# Edits to a minibinder against a GCN5-related N-acetyltransferase

The target was a GCN5-related N-acetyltransferase from Caldicellulosiruptor.

Target sequence: MIEIKEVPLENREKIKNFCSVNNVPFNADAISHVVLDSSNILGVAQIKIENGIAEILSIFVKEEYRNMGLGDGLLKMQINYCYRNSISFVKVKKGLNDNFFKRVGFVEEGVYLVLDVQAFYANLKCQQ

Starting binder: MTETEKEILKEVEAILKEKGLNVSAEDMELKLSAKTFFVTLRVKDPSVTDKQSLRIFSIVVELAMKLFDN

All structures and binding outcomes here were predicted by computation, and none was measured.

1. The F57H candidate was compared with the starting design, and its predicted binding was judged equivalent. On the binder's second helix, F57 lay against target I2, E3 and I4. Histidine still reached both isoleucines, which suggested that a smaller, more polar ring could cover this patch adequately. The edit was not kept.

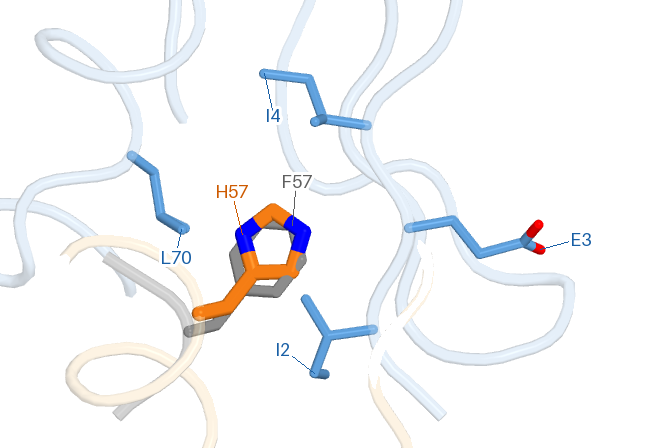
F57H beside target I2, E3, I4 and L70, with the old side chain in gray, the new one in orange and target residues in blue. Only one of the repeated predictions is pictured each time, with dashes for its possible hydrogen bonds; a bond that most other predictions lack is treated as absent in the text.

2. The K35E candidate was predicted to be about as good a binder as the starting design. K35, in a binder loop, only grazed target R84, and glutamate made no lasting contact with the target. Placing an opposite charge near the arginine produced no salt bridge, and lysine stayed.

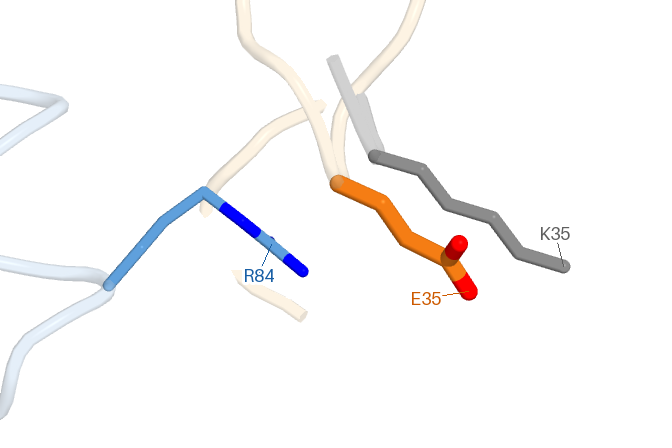
K35E near target R84.

3. The F57Y candidate was modelled as binding far less strongly than the starting design. It could not be placed reliably on the target, so there were no new contacts to compare with those of phenylalanine. Since histidine had been tolerated, polarity alone was an unlikely cause. The extra length of tyrosine's hydroxyl may have found no room beside target I2 and I4. F57 was retained.

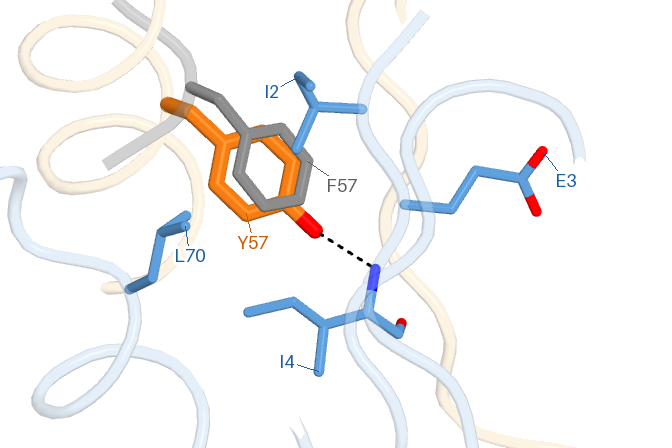
F57Y with target I2, E3, I4 and L70.

4. Predicted binding after F38S was far stronger, and this candidate became the best design so far. Position 38, on the binder's second strand, rested against target K5 both before and after. Elsewhere, binder M65 lost contact with target N80, and binder D69 lost its backbone hydrogen bond to target Y83 and its packing against K125. These losses did not explain the gain. One possibility was that removing a bulky ring eased the pairing of this strand with the target's, where binder V39 and L41 made backbone hydrogen bonds with target I4 and I2.

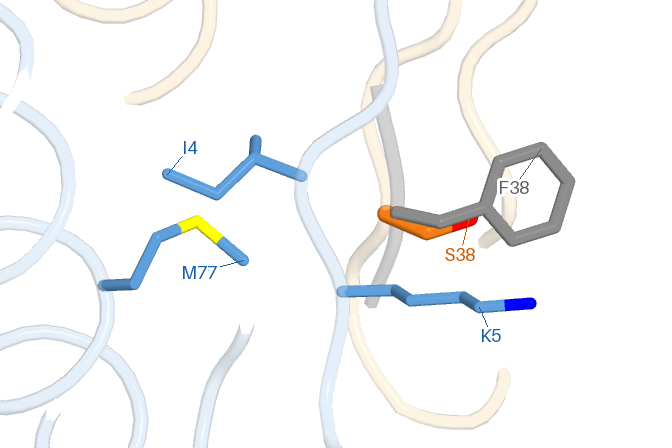
F38S with target I4, K5 and M77.

5. The K35M candidate was expected to lose affinity relative to the best design so far. Methionine, like lysine, only brushed target R84, so the contacts offered no explanation. Loss of the positive charge was not a convincing reason either, because glutamate had been tolerated in this loop. The edit was dropped.

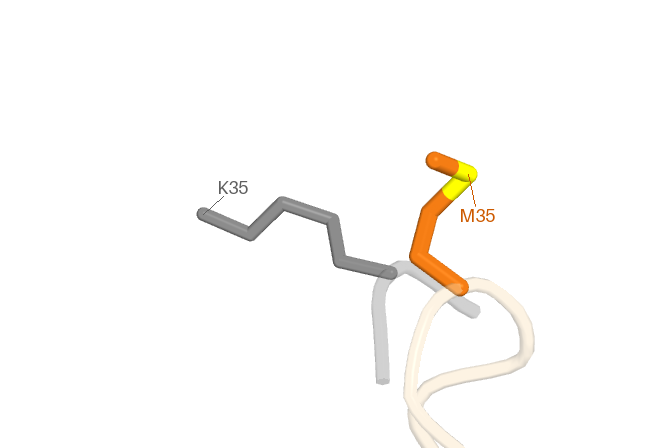
K35M, with no target residue close enough to be drawn.

6. The binder with D69F was a comparable predicted hit to the best design so far. In the binder's C-terminal loop, D69 hydrogen-bonded to target N80 and leaned on Y121, whereas F69 reached both through backbone hydrogen bonds. Binder E62 also came near the like charge of target D72. The changes may have roughly balanced, and the edit was not carried forward.

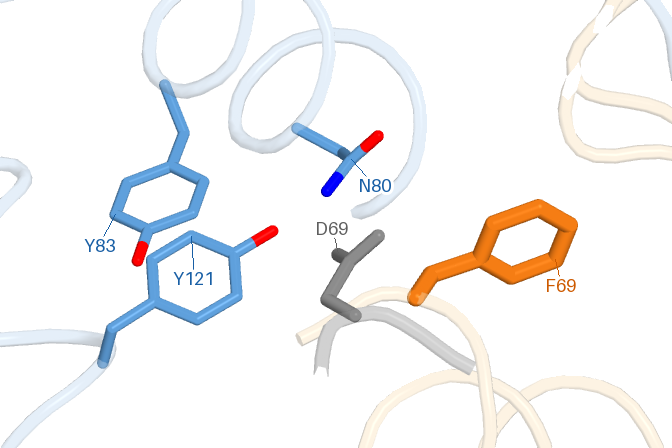
D69F with target N80, Y83 and Y121.

7. The S38A candidate was set against the best design so far, and its predicted binding was judged worse. Alanine touched target K5 as serine had. Binder D69 gained contact with target Y83, while binder S58 lost its hydrogen bond to the backbone of target M68. Small size alone therefore seemed insufficient at position 38. Serine, which stayed, may have helped through its polarity or its greater tolerance of a strand conformation.

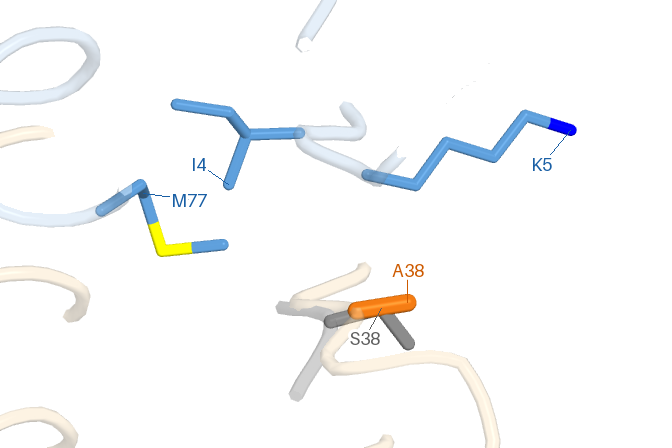
S38A with target I4, K5 and M77.

8. The L54F candidate was computed to be about as good a binder as the best design so far. From the binder's second helix, either side chain sat in the hydrophobic patch formed by target I2, L42, Y65, M68 and L70. Binder E62 gained contact with target L124, but the hydrogen bonds from binder T40 to target E3 and from binder S58 to the target M68 backbone disappeared. The patch apparently accepted a larger group without net benefit, and leucine remained.

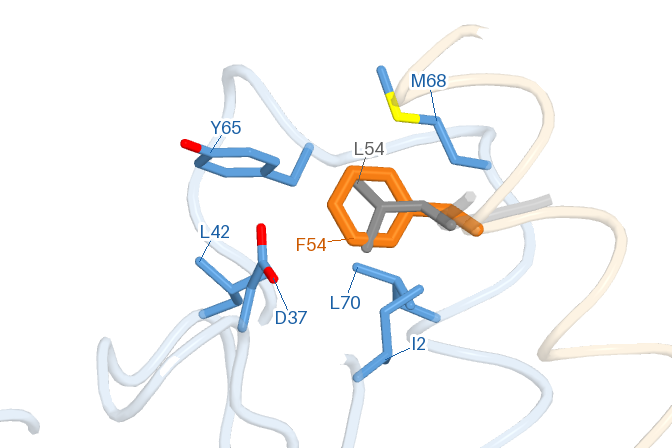
L54F among target I2, L42, Y65, M68 and L70.

9. The F37H candidate was predicted to bind more strongly than the best design so far, and the edit was carried forward with F38S. On the binder's second strand, F37 had lain against target M77, N80 and R84. Histidine nestled among target H33, M77, N80 and Y81, hydrogen-bonded to H33 and N80, and paired its backbone with that of target E6. Binder V39 shifted its packing from target I4 to M77, binder V61 met target G73, and binder M65 gained a backbone hydrogen bond to target N80. This partly polar site probably preferred a ring that could both pack and hydrogen-bond.

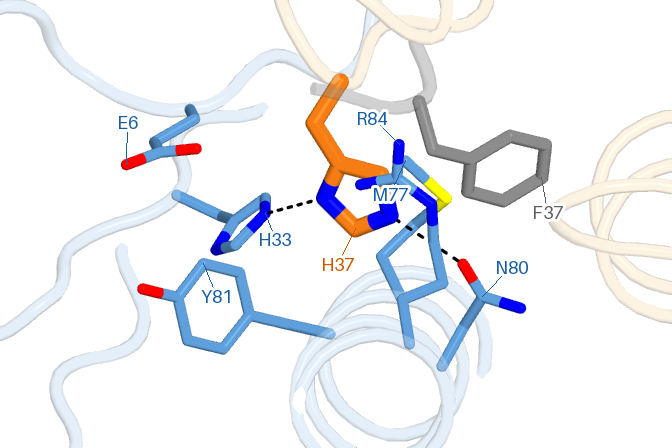
F37H with target E6, H33, M77, N80, Y81 and R84.

10. Modelled binding after K51I was about the same. On the binder's second helix, both lysine and isoleucine rested on target M68. The aliphatic stem of lysine presumably already supplied what the methionine needed, and K51 stayed.

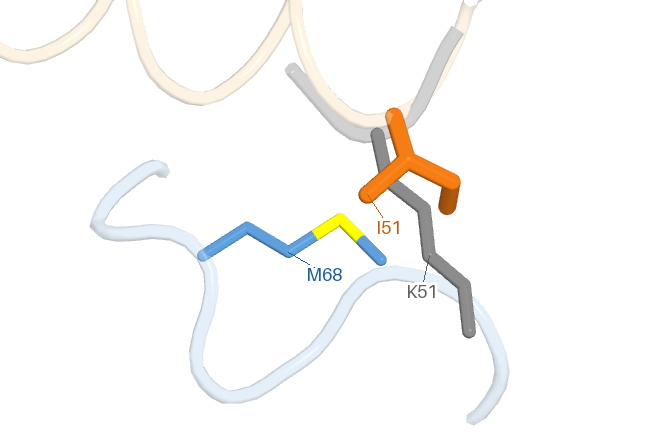
K51I beside target M68.

11. The R55V candidate was expected to keep roughly the affinity of the best design so far. R55, a helical turn from binder K51, hydrogen-bonded to the backbone of target N67 and lay along M68. Valine gave up the bond and only skimmed M68, which suggested that the arginine's contacts contributed little. The edit was not adopted.

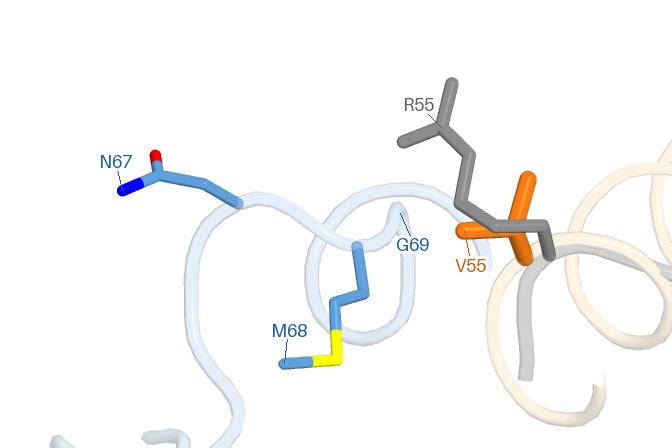
R55V with target N67, M68 and G69.

12. The binder with D69F, this time on the F37H/F38S background, was a stronger predicted hit and became the best design so far. Here D69 had only glancing contact with target Y83 and R84. Phenylalanine settled against target M77 and N80, with backbone hydrogen bonds to N80 and Y121. Binder H37 gained a hydrogen bond to target R84, and binder N70 met target Y121. In exchange, binder V61 drew away from target G73, and binder M65 lost its backbone hydrogen bonds to target N80 and Y121. The same edit had been neutral in candidate 6, so its benefit appeared to depend on H37, which also touched target M77 and N80.

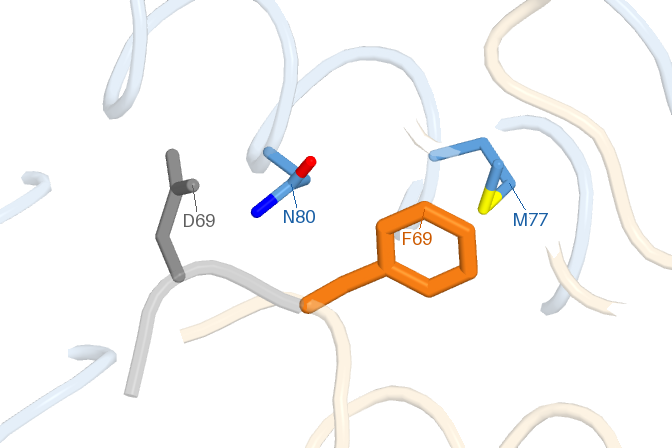
D69F with target M77 and N80, the old binder laid onto the new pose.

13. The V61Q candidate was compared with the best design so far, and its computed binding was judged equivalent. V61, on the binder's second helix, scarcely reached target I4 and G73, while the longer glutamine lay against G73 and M77. However, binder H37 lost its hydrogen bond to target R84, and binder S58 lost its hold on target M68 and G69. Those losses may have offset the added packing, and valine stayed.

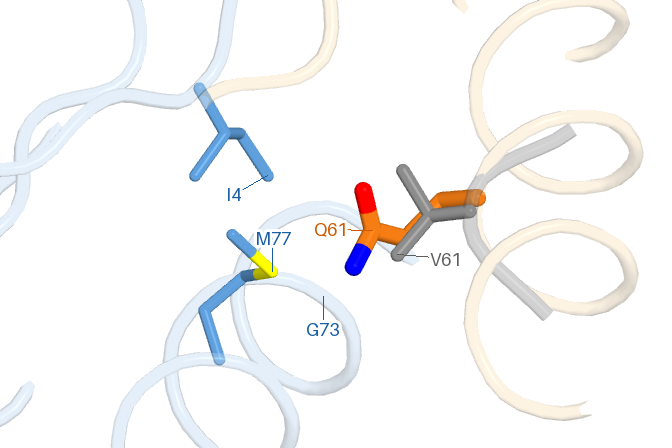
V61Q with target I4, G73 and M77.

14. The K66V candidate was predicted to bind about as well as the best design so far. Near the end of the binder's second helix, K66 touched target L124. Valine preserved that contact and added packing and a backbone hydrogen bond to Q128. As the last residue of the target chain shown, Q128 may have been too mobile to offer much. Lysine was retained.

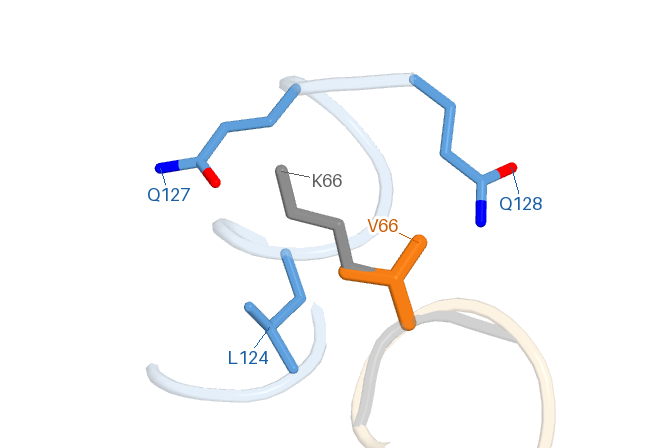
K66V with target L124, Q127 and Q128.

15. The F69S candidate was modelled as binding less strongly than the best design so far. Serine lay against target Y83 and Y121, without phenylalanine's packing on M77 and N80 or its backbone hydrogen bonds. Binder A34 and H37 lost their hydrogen bonds to target R84, as did binder S58 to the target M68 backbone. Renewed contacts from binder R55 to target N67 and M68, and from binder V61 to target G73, apparently did not compensate. The large ring seemed to help seat the wider interface, and it was kept.

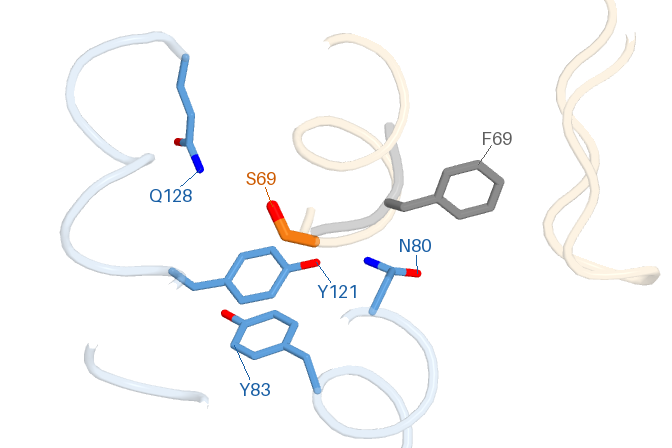
F69S with target N80, Y83, Y121 and Q128, the old binder laid onto the new pose.

16. Predicted binding after H37T was weaker. Threonine still touched target M77 and N80, but lost the packing against H33, Y81 and R84, the hydrogen bonds to H33, N80 and R84, and the backbone pairing with E6. Binder L54 and M65 gained contacts with target L42 and M77, respectively. Although polar and well suited to a strand, threonine was probably too short to span this site, and histidine stayed.

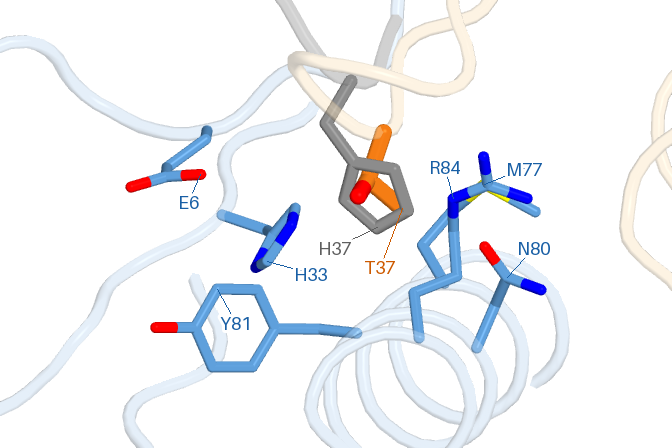
H37T with target E6, H33, M77, N80, Y81 and R84.

17. The R55I candidate was expected to have about the same affinity as the best design so far. In this background R55 only grazed target N67 and M68, and isoleucine only grazed M68. As with valine, the result suggested a peripheral position, and the edit was not kept.

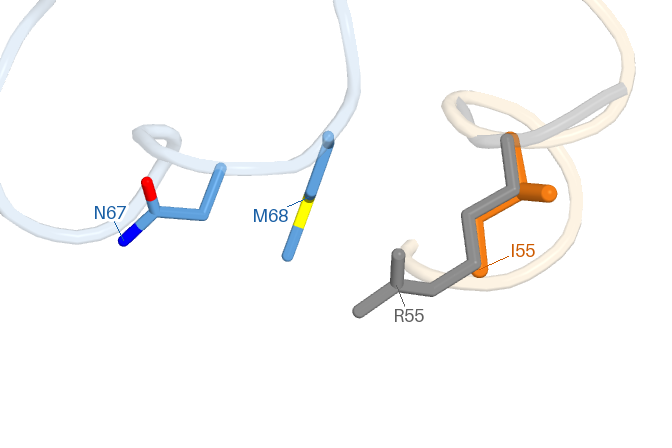
R55I with target N67 and M68.

The best design overall was candidate 12, which carried F37H/F38S/D69F. It was predicted to bind far better than the starting design, and its interface was modelled with confidence.

Final binder: MTETEKEILKEVEAILKEKGLNVSAEDMELKLSAKTHSVTLRVKDPSVTDKQSLRIFSIVVELAMKLFFN

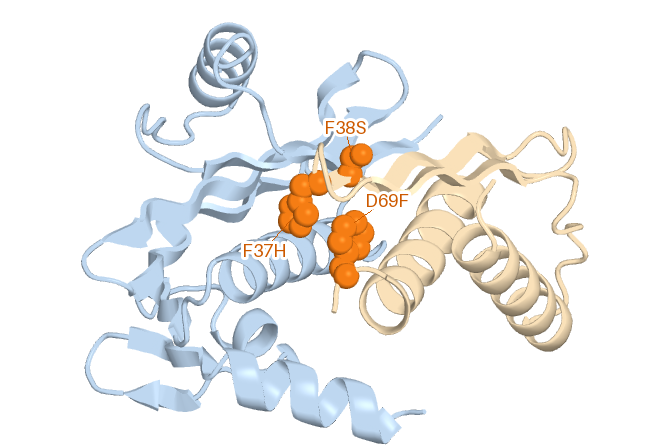
The whole final complex, with the target in pale blue, the binder in pale orange and the side chains that differ from the start as orange spheres.

For this target, the predictions favored a binder strand paired with the target's N-terminal strand, with backbone hydrogen bonds from binder H37, V39 and L41 to target E6, I4 and I2. Position 37 did best with histidine, a hydrogen-bonding ring that reached target H33, N80 and R84. Position 38 did best with a small, polar serine beside target K5. With H37 present, the predictions also favored phenylalanine at binder position 69, against target M77 and N80.

Along the binder's second helix, the favored design placed hydrophobic L54 and F57 over target I2 and L70, S58 against the target M68 backbone, and M65 among target K76, N80, F120 and Y121. The edits tried at binder positions 51, 54, 55, 61 and 66 made little predicted difference, even when they added contacts. The predictions argued most strongly against tyrosine at binder position 57 and phenylalanine at 38, and also against alanine at 38, threonine or phenylalanine at 37, serine at 69 and methionine at 35.